# Fitting an antibody to a universal stress protein

The surface this antibody Fv covers, on a universal stress protein from Desulfomonile tiedjei, spans a helix and the neighbouring strands and loops. It mixes hydrophobic and charged side chains.

Target: MGKRVLVAVDLHSAPEASITYGIELAARIKAPLSLIAISSSRPQGKSAARLSSSKNIDTVEDKWMDRAAAESQQKAVNLEIFVASGRFLDELIRFVRSQPTIHFIVMAAKDGSKFTSALGRLREEFDGEILLVEKAGKVTRVSDLYVQSSLWENSA

Starting antibody: VH: EVQLVESGGGLVQPGGSLRLSCAASGFTFSLLSIHWVRQAPGKGLEWVASIDYSDGDTYYADSVKGRFTISADTSKNTAYLQMNSLRAEDTAVYYCARIDIEYLFYPAFYYWGQGTLVTVSS VL: DIQMTQSPSSLSASVGDRVTITCRASQSIGDNLAWYQQKPGKAPKLLIYSASSLLSGVPSRFSGSRSGTDFTLTISSLQPEDFATYYCQQLDSSYAPVATFGQGTKVEIK

A model of the two together, with the target as the first chain:
């Protein structure tokens, strides 16, 4: 039974609410936490690379990664960080397919029909829980009904 | 949609045993706690027991400790309350109740079943 | 270990009245208090979480507040469908394994 929590972020943004929620969820359910940072500035599709296990990956000094590591350690959460390049949801789906222990996906809510359509693809491809975190901290669980309602609102 | 359905209630003699079930649907059941809450006829709500599925820890009200056992079968999305050495004061409607993952920082019982009646009488 | 003292035990009011129900915690619980409504023969329903936050779909005539260890549920203009019993409940914010309910307040409509 997989229970790993995955937080997916854009490498060049700082969605601290998603990271904070993901760390707390992992702590609450005593699960390992993975964080995947996806950069669209390098569209060549390599598999996600574990940041802590490769010396040949471009080093990215980023204060949010240091903060996530510190918060995870404080809450006794085992954190692994991965970096990938490509379109956000395409790379997220590819990573999730390669990682069968993931049961929770946590990511920032975004506006627009492209996000809603891609979210529908993710819902179909992933059997676990998908949790959208808004900037103010509101969390929404993505059900089949949620996807249907969002498609109706955005298809007009 | 999350739904909780209790079953297994009925009439039982003092000293007897009964097993209640709480079946859950609409999301992954196995990773968050579930609680049993009872209400004797004409009385208030009383928390009875909980199980934390993340590590299997169980918690009980003093009034039932040693007599009741809470458990879960995650493959069936079902929690159980095994009630032994039943007494007249255990007569109540038994509800299962659950916290919500969307409100992780604001725990409350967001979901309740409709309850199952247990009557302990000679 | 935490006790919740709820008052009054019952009250009668007319449609349109402002109704106030109080709950006192035996020690500090921060904002970790919820309010439930229960109608005869039905399961309880959550109204308010975190002392003052209204659950989506609950009418705006319901409100909650805290002053220290004293918590208040207010119905600003009582409606016929508000006839019910109301319970406060403490649930520790940290992985909430144990809960404590107040004794309840029955609200009767004249």
């Amino acid at each position: 039974m997989g229970k790993r929590v995955l937080v997916a972020v854009d490498l060049h943004s700082a969605p601290e609410a998603s990271i904070t929620y993901g760390i707390e969820l992992a702590a609450r359910i005593k699960a390992p936490l993975s964080l995947i940072a996806i950069s669209s500035s390098r569209p060549q599709g390599k598999s996600a690379a574990r940041l802590s296990s490769s010396k040949n990956i471009d080093t990215v000094e980023d204060k949010w990664m240091d903060r996530a590591a510190a918060e995870s350690q404080q809450k006794a959460v085992n954190l692994e960080i991965f970096v990938a390049s490509g379109r956000f949801l395409d790379e997220l789906i590819r990573f999730v397919r390669s990682q069968p222990t993931i049961h929770f996906i946590v990511m920032a809510a975004k506006d627009g029909s492209k996000f809603t359509s891609a979210l529908g693809r993710l819902r179909e491809e992933f059997d676990g829980e998908i949790l959208l975190v808004e900037k103010a901290g509101k969390v929404t669980r993505v059900s089949d009904l949620y996807v249907q309602s969002s498609l109706w609102e955005n298809s007009a | 949609e999350v739904q909780l359905v209790e079953s297994g209630g009925g009439l039982v003699q003092p000293g007897g045993s009964l097993r209640l079930s709480c079946a859950a649907s609409g999301f992954t059941f196995s990773l968050l706690s579930i609680h049993w809450v009872r209400q004797a006829p004409g009385k208030g709500l009383e928390w009875v027991a909980s199980i934390d599925y993340s590590d299997g820890d169980t918690y009980y009200a003093d009034s039932v400790k040693g007599r009741f056992t809470i458990s879960a079968d995650t493959s069936k999305n079902t929690a159980y309350l095994q009630m032994n050495s039943l007494r007249a004061e255990d007569t109540a409607v038994y509800y299962c109740a659950r916290i919500d993952i969307e409100y992780l920082f604001y725990p409350a019982f967001y979901y309740w079943g409709q309850g199952t009646l247990v009557t302990v009488s000679s | 270990d935490i006790q919740m003292t709820q008052s009054p035990s019952s009250l009668s009011a007319s449609v349109g009245d402002r109704v106030t129900i109080t709950c006192r915690a035996s020690q500090s619980i921060g904002d970790n208090l919820a309010w439930y409504q229960q109608k005869p023969g039905k399961a309880p329903k959550l109204l308010i979480y975190s002392a003052s936050s209204l659950l989506s779909g609950v009418p705006s005539r319901f409100s909650g507040s805290r002053s220290g260890t004293d918590f208040t549920l207010t119905i600003s203009s009582l409606q016929p469908e508000d006839f019910a019993t109301y319970y406060c409940q403490q649930l520790d914010s940290s992985y909430a394994p144990v809960a404590t309910f107040g004794q309840g307040t029955k609200v009767e409509i004249k």

Numbering runs sequentially along each chain. All structures and binding effects here are computed, not measured, and may be mistaken.

## Trial 1: threonine in place of heavy-chain Ile101, glycine in place of Leu104

Heavy-chain Ile101 touches target Leu25, Phe104 and Leu131, while heavy-chain Leu104 lies against target Tyr21, Glu24, Leu25 and Arg28. What happens when both shrink?

Result: Predicted binding is weaker, and no reliable pose emerges. Lost hydrophobic contact is a likely cause.

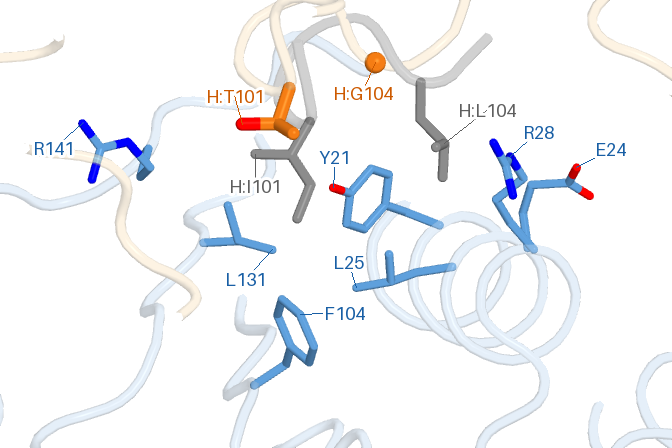
Heavy-chain Thr101 and Gly104 (orange) overlaid on the earlier pose (old side chains gray), near target Tyr21, Leu25 and Phe104 (blue). In every panel, a dashed line is a polar contact in that particular model; the description keeps to bonds found in a majority of the models.

## Trial 2: lysine in place of heavy-chain Glu102, glutamate in place of light-chain Tyr95

Heavy-chain Glu102 rests along target Val139, Thr140 and Arg141, hydrogen-bonding to that arginine's backbone. Light-chain Tyr95 touches target Arg28. Do the new charges suit these spots?

Result: The pair is predicted to impair binding. The pose is uncertain, but target Arg141 may repel the lysine.

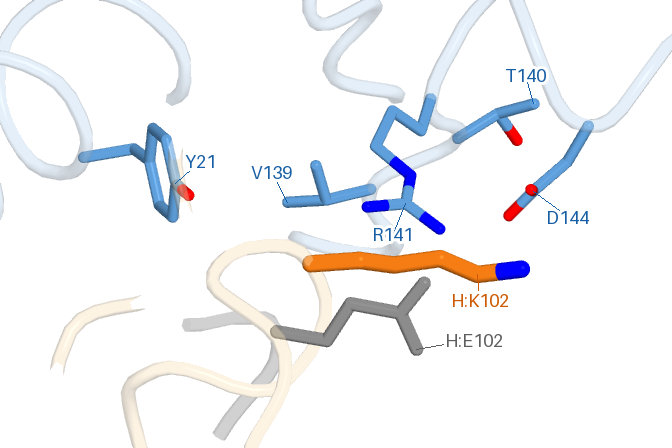
Lysine in place of heavy-chain Glu102, near target Val139, Thr140 and Arg141.

## Trial 3: threonine in place of heavy-chain Leu31

This leucine contacts target Lys3 and Phe104. How does a smaller, polar residue fare?

Result: The variant is expected to be a weaker binder and cannot be placed reliably. Threonine may be too short to reach target Phe104.

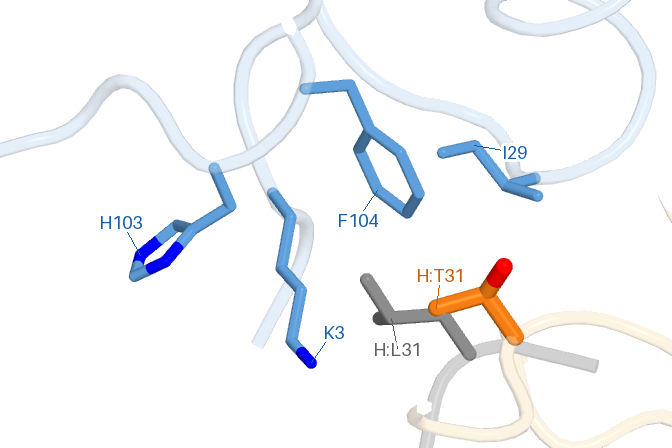
Threonine in place of heavy-chain Leu31, near target Lys3 and Phe104.

## Trial 4: tyrosine in place of heavy-chain Leu31, glutamine in place of light-chain Leu55

Heavy-chain Leu31 still meets target Lys3 and Phe104, whereas light-chain Leu55 has no lasting contact. What do an aromatic ring and an amide bring?

Result: A large predicted gain makes this the running best. The tyrosine hydrogen-bonds to target His103 and Glu129 and touches Phe104 and Arg141. Heavy-chain Asp100 gains a salt bridge to target Arg141, though heavy-chain Glu102 loses its hydrogen bond there. The glutamine finds no steady partner, so tyrosine's reach and hydroxyl offer a plausible explanation, but neither mutation is tested alone.

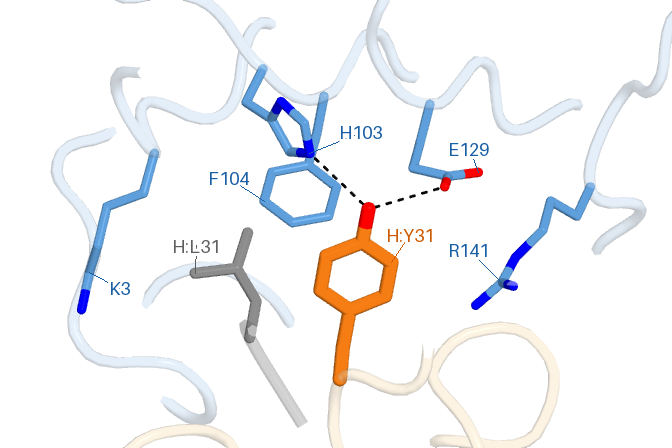
Tyrosine in place of heavy-chain Leu31, near target His103, Phe104 and Glu129.

## Trial 5: heavy-chain glutamate in place of Asp52, glycine in place of Arg98, phenylalanine in place of Leu104, tyrosine in place of Phe105

In the heavy chain, Asp52 pairs with target Arg28, Arg98 sits near the like-charged target Arg141, and Leu104 and Phe105 cover the helix. What follows from changing all four?

Result: Predicted binding is much weaker, with no dependable pose. Crowding at the helix is one possibility, but the mutations cannot be separated.

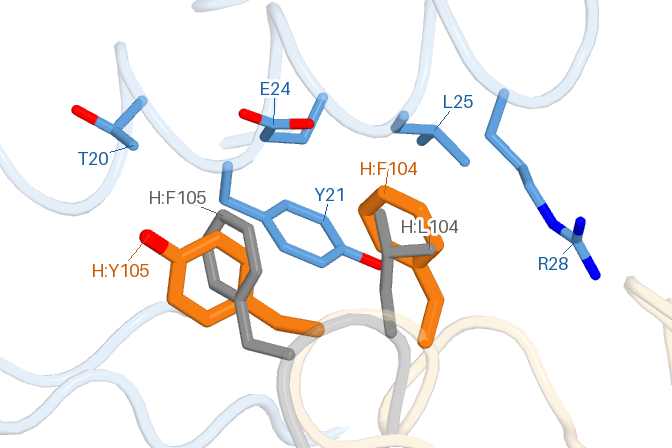
New heavy-chain Phe104 and Tyr105, near target Tyr21, Glu24 and Arg28.

## Trial 6: leucine in place of heavy-chain Phe105

The phenylalanine lies against target Thr20, Tyr21 and Glu24. How does a smaller hydrophobic residue compare?

Result: This mutation is predicted to improve binding and joins the running best. Leucine keeps the contacts with target Tyr21 and Glu24 but loses Thr20, so contacts alone do not explain the gain.

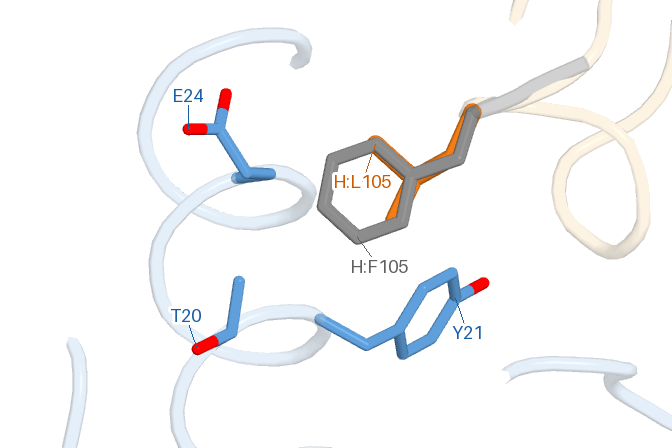
Leucine in place of heavy-chain Phe105, near target Thr20, Tyr21 and Glu24.

## Trial 7: heavy-chain serine in place of Ile34 and glutamate in place of Ile99; light-chain valine in place of Ser93 and tyrosine in place of Ser94

None of these residues consistently touches the target. Does replacing them matter?

Result: The variant is predicted to bind better and becomes the running best. The glutamate forms a salt bridge with target Arg28, and the valine rests against the same arginine. The tyrosine only grazes target Glu24 and Lys75, while the serine makes no steady contact.

Heavy-chain Asp52 switches from target Arg28 to Lys30, and heavy-chain Ile101 loses some hydrophobic contact. Better pairing with the target's positive charges may explain the gain, though no mutation is isolated.

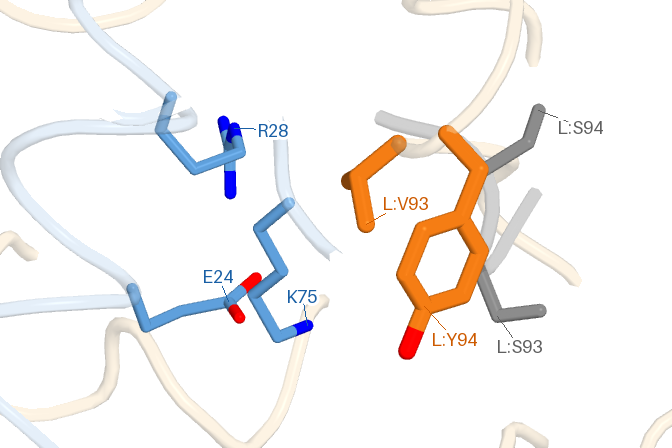
New light-chain Val93 and Tyr94 near target Glu24, Arg28 and Lys75, with the old binder overlaid.

## Trial 8: glutamine in place of heavy-chain Glu102, serine in place of Leu104

Heavy-chain Glu102 again hydrogen-bonds to the target strand at Arg141, and heavy-chain Leu104 covers the helix. What if both become neutral and polar?

Result: The predicted loss is large, and the pose is unresolved. Serine may cover target Tyr21 and Leu25 poorly, and the missing charge could contribute.

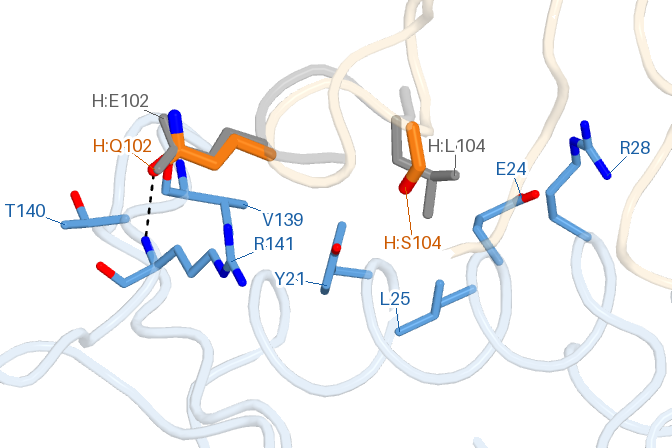
New heavy-chain Gln102 and Ser104, near target Tyr21, Leu25 and Arg141.

## Trial 9: aspartate in place of both heavy-chain Ser54 and light-chain Val93

The serine hydrogen-bonds to target Lys3 and Lys30, and the valine touches target Arg28. How does this basic patch receive more negative charge?

Result: The design is predicted to bind worse. Heavy-chain Asp54 forms salt bridges with target Lys3 and Arg28, and light-chain Asp93 makes a backbone hydrogen bond to that arginine. However, heavy-chain Glu99 loses its bridge, and heavy-chain Tyr31 leaves target His103. The added acids may simply displace existing interactions.

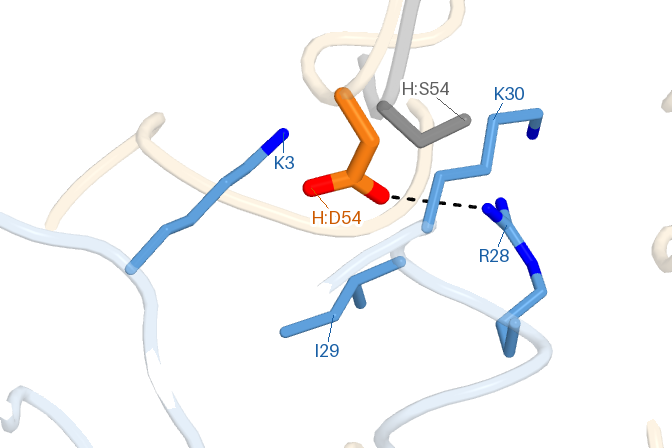
Aspartate in place of heavy-chain Ser54, near target Lys3, Arg28 and Lys30.

## Trial 10: alanine in place of heavy-chain Glu102

This glutamate spans target Val139, Thr140 and Arg141. What does trimming it do?

Result: The mutation is predicted to impair binding. Alanine reaches only target Val139, and heavy-chain Tyr31 loses its hydrogen bond to target Glu129. Losing polarity beside the strand may matter, as may the shifts elsewhere.

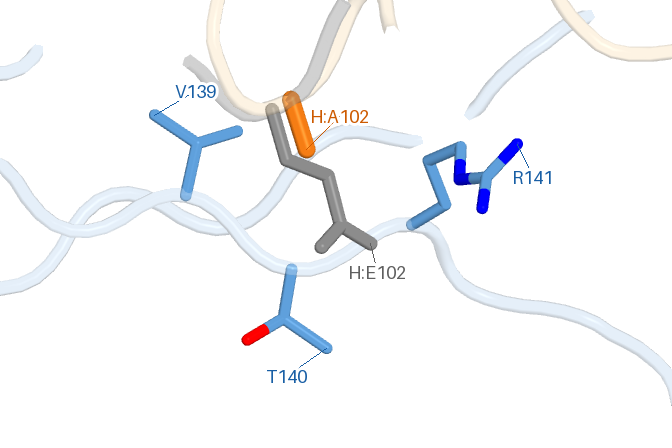
Alanine in place of heavy-chain Glu102, near target Val139, Thr140 and Arg141.

## Trial 11: heavy-chain serine in place of Glu102 and valine in place of Leu104; light-chain asparagine in place of Asp31 and proline in place of Tyr95

The heavy-chain residues contact the target's strand and helix respectively, while neither light-chain residue now has a steady partner. How does this combination fare?

Result: Predicted binding is about the same, so the running best stands. Valine keeps leucine's helix contacts, probably because it is also branched and hydrophobic. Serine, like alanine, touches only target Val139, but added packing by heavy-chain Ile101 and Leu105 may compensate.

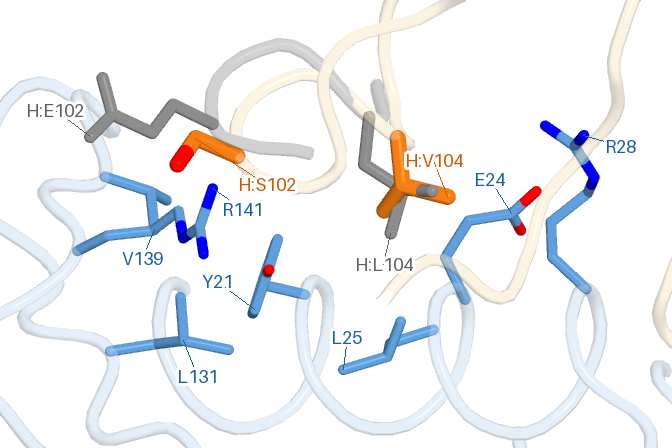
New heavy-chain Ser102 and Val104, near target Tyr21, Leu25 and Val139.

## Trial 12: aspartate in place of heavy-chain Ser54, phenylalanine in place of Leu104

The serine meets target Lys3, Ile29 and Lys30, and the leucine sits on the helix. Do an acid and a ring fit?

Result: This is expected to be a much weaker binder, and it has no clear pose. The loss exceeds that of trial 9, which shares this aspartate, suggesting that the ring fits poorly.

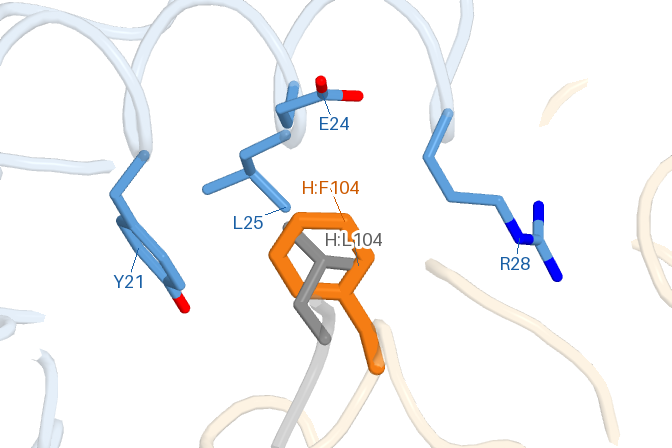
Phenylalanine in place of heavy-chain Leu104, near target Tyr21, Glu24, Leu25 and Arg28.

## Trial 13: arginine in place of heavy-chain Glu99, tyrosine in place of Leu104

Both residues contact target Arg28, the glutamate through a salt bridge. What comes of reversing that charge and enlarging the leucine?

Result: The variant is predicted to bind far worse. Its placement is uncertain, but repulsion from target Arg28 and crowding at the helix are both plausible.

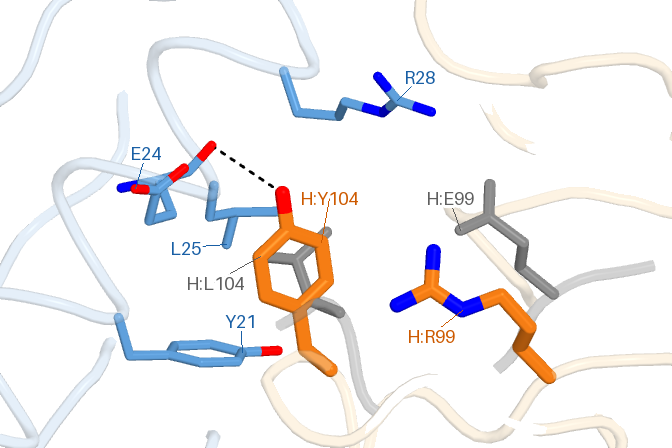
New heavy-chain Arg99 and Tyr104, near target Tyr21, Leu25 and Arg28.

## Trial 14: proline in place of light-chain Ala96

This alanine makes no lasting target contact. Does a more rigid residue change anything?

Result: Predicted binding is essentially unchanged, perhaps because proline also stays off the target. The mutation is not kept.

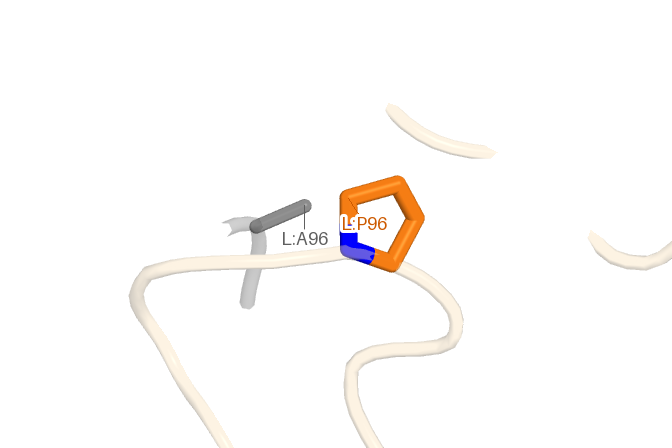
Proline in place of light-chain Ala96, with the old binder overlaid on the new pose.

## What this target wants

The overall best comes from trial 7 and is predicted to bind far better than the start. It carries heavy-chain Tyr31, Ser34, Glu99 and Leu105, with light-chain Gln55, Val93 and Tyr94.

Final antibody: VH: EVQLVESGGGLVQPGGSLRLSCAASGFTFSYLSSHWVRQAPGKGLEWVASIDYSDGDTYYADSVKGRFTISADTSKNTAYLQMNSLRAEDTAVYYCAREDIEYLLYPAFYYWGQGTLVTVSS VL: DIQMTQSPSSLSASVGDRVTITCRASQSIGDNLAWYQQKPGKAPKLLIYSASSLQSGVPSRFSGSRSGTDFTLTISSLQPEDFATYYCQQLDVYYAPVATFGQGTKVEIK

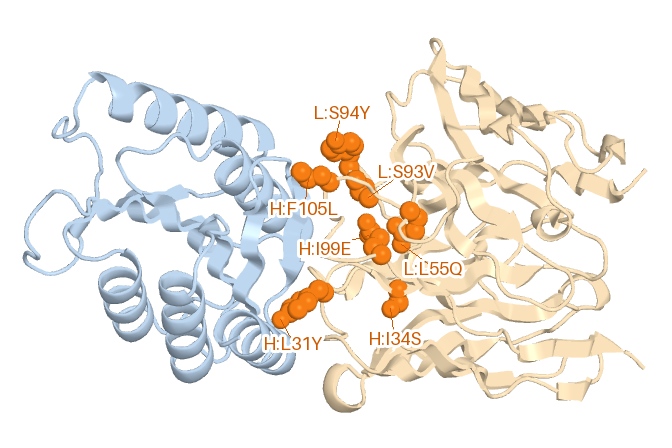
The final complex, with the target pale blue, the binder pale orange and the changed side chains as orange spheres.

On the heavy chain, the predictions favor tyrosine at 31, reaching target His103, Phe104 and Glu129, and branched hydrophobic residues at 101, 104 and 105 along the target helix. They favor glutamate at 102 against the strand, although serine is tolerated in one combination.

Around target Arg28 and Lys30, they favor heavy-chain acids at 52, 55 and 99, accompanied by neutral heavy-chain Ser54 and light-chain Val93.

They disfavor heavy-chain threonine at 31 and alanine at 102. On the less direct evidence of combined mutations, they also discourage extra acids around target Arg28, positive charge at heavy-chain 99 or 102, and glycine, serine or aromatic rings at heavy-chain 104.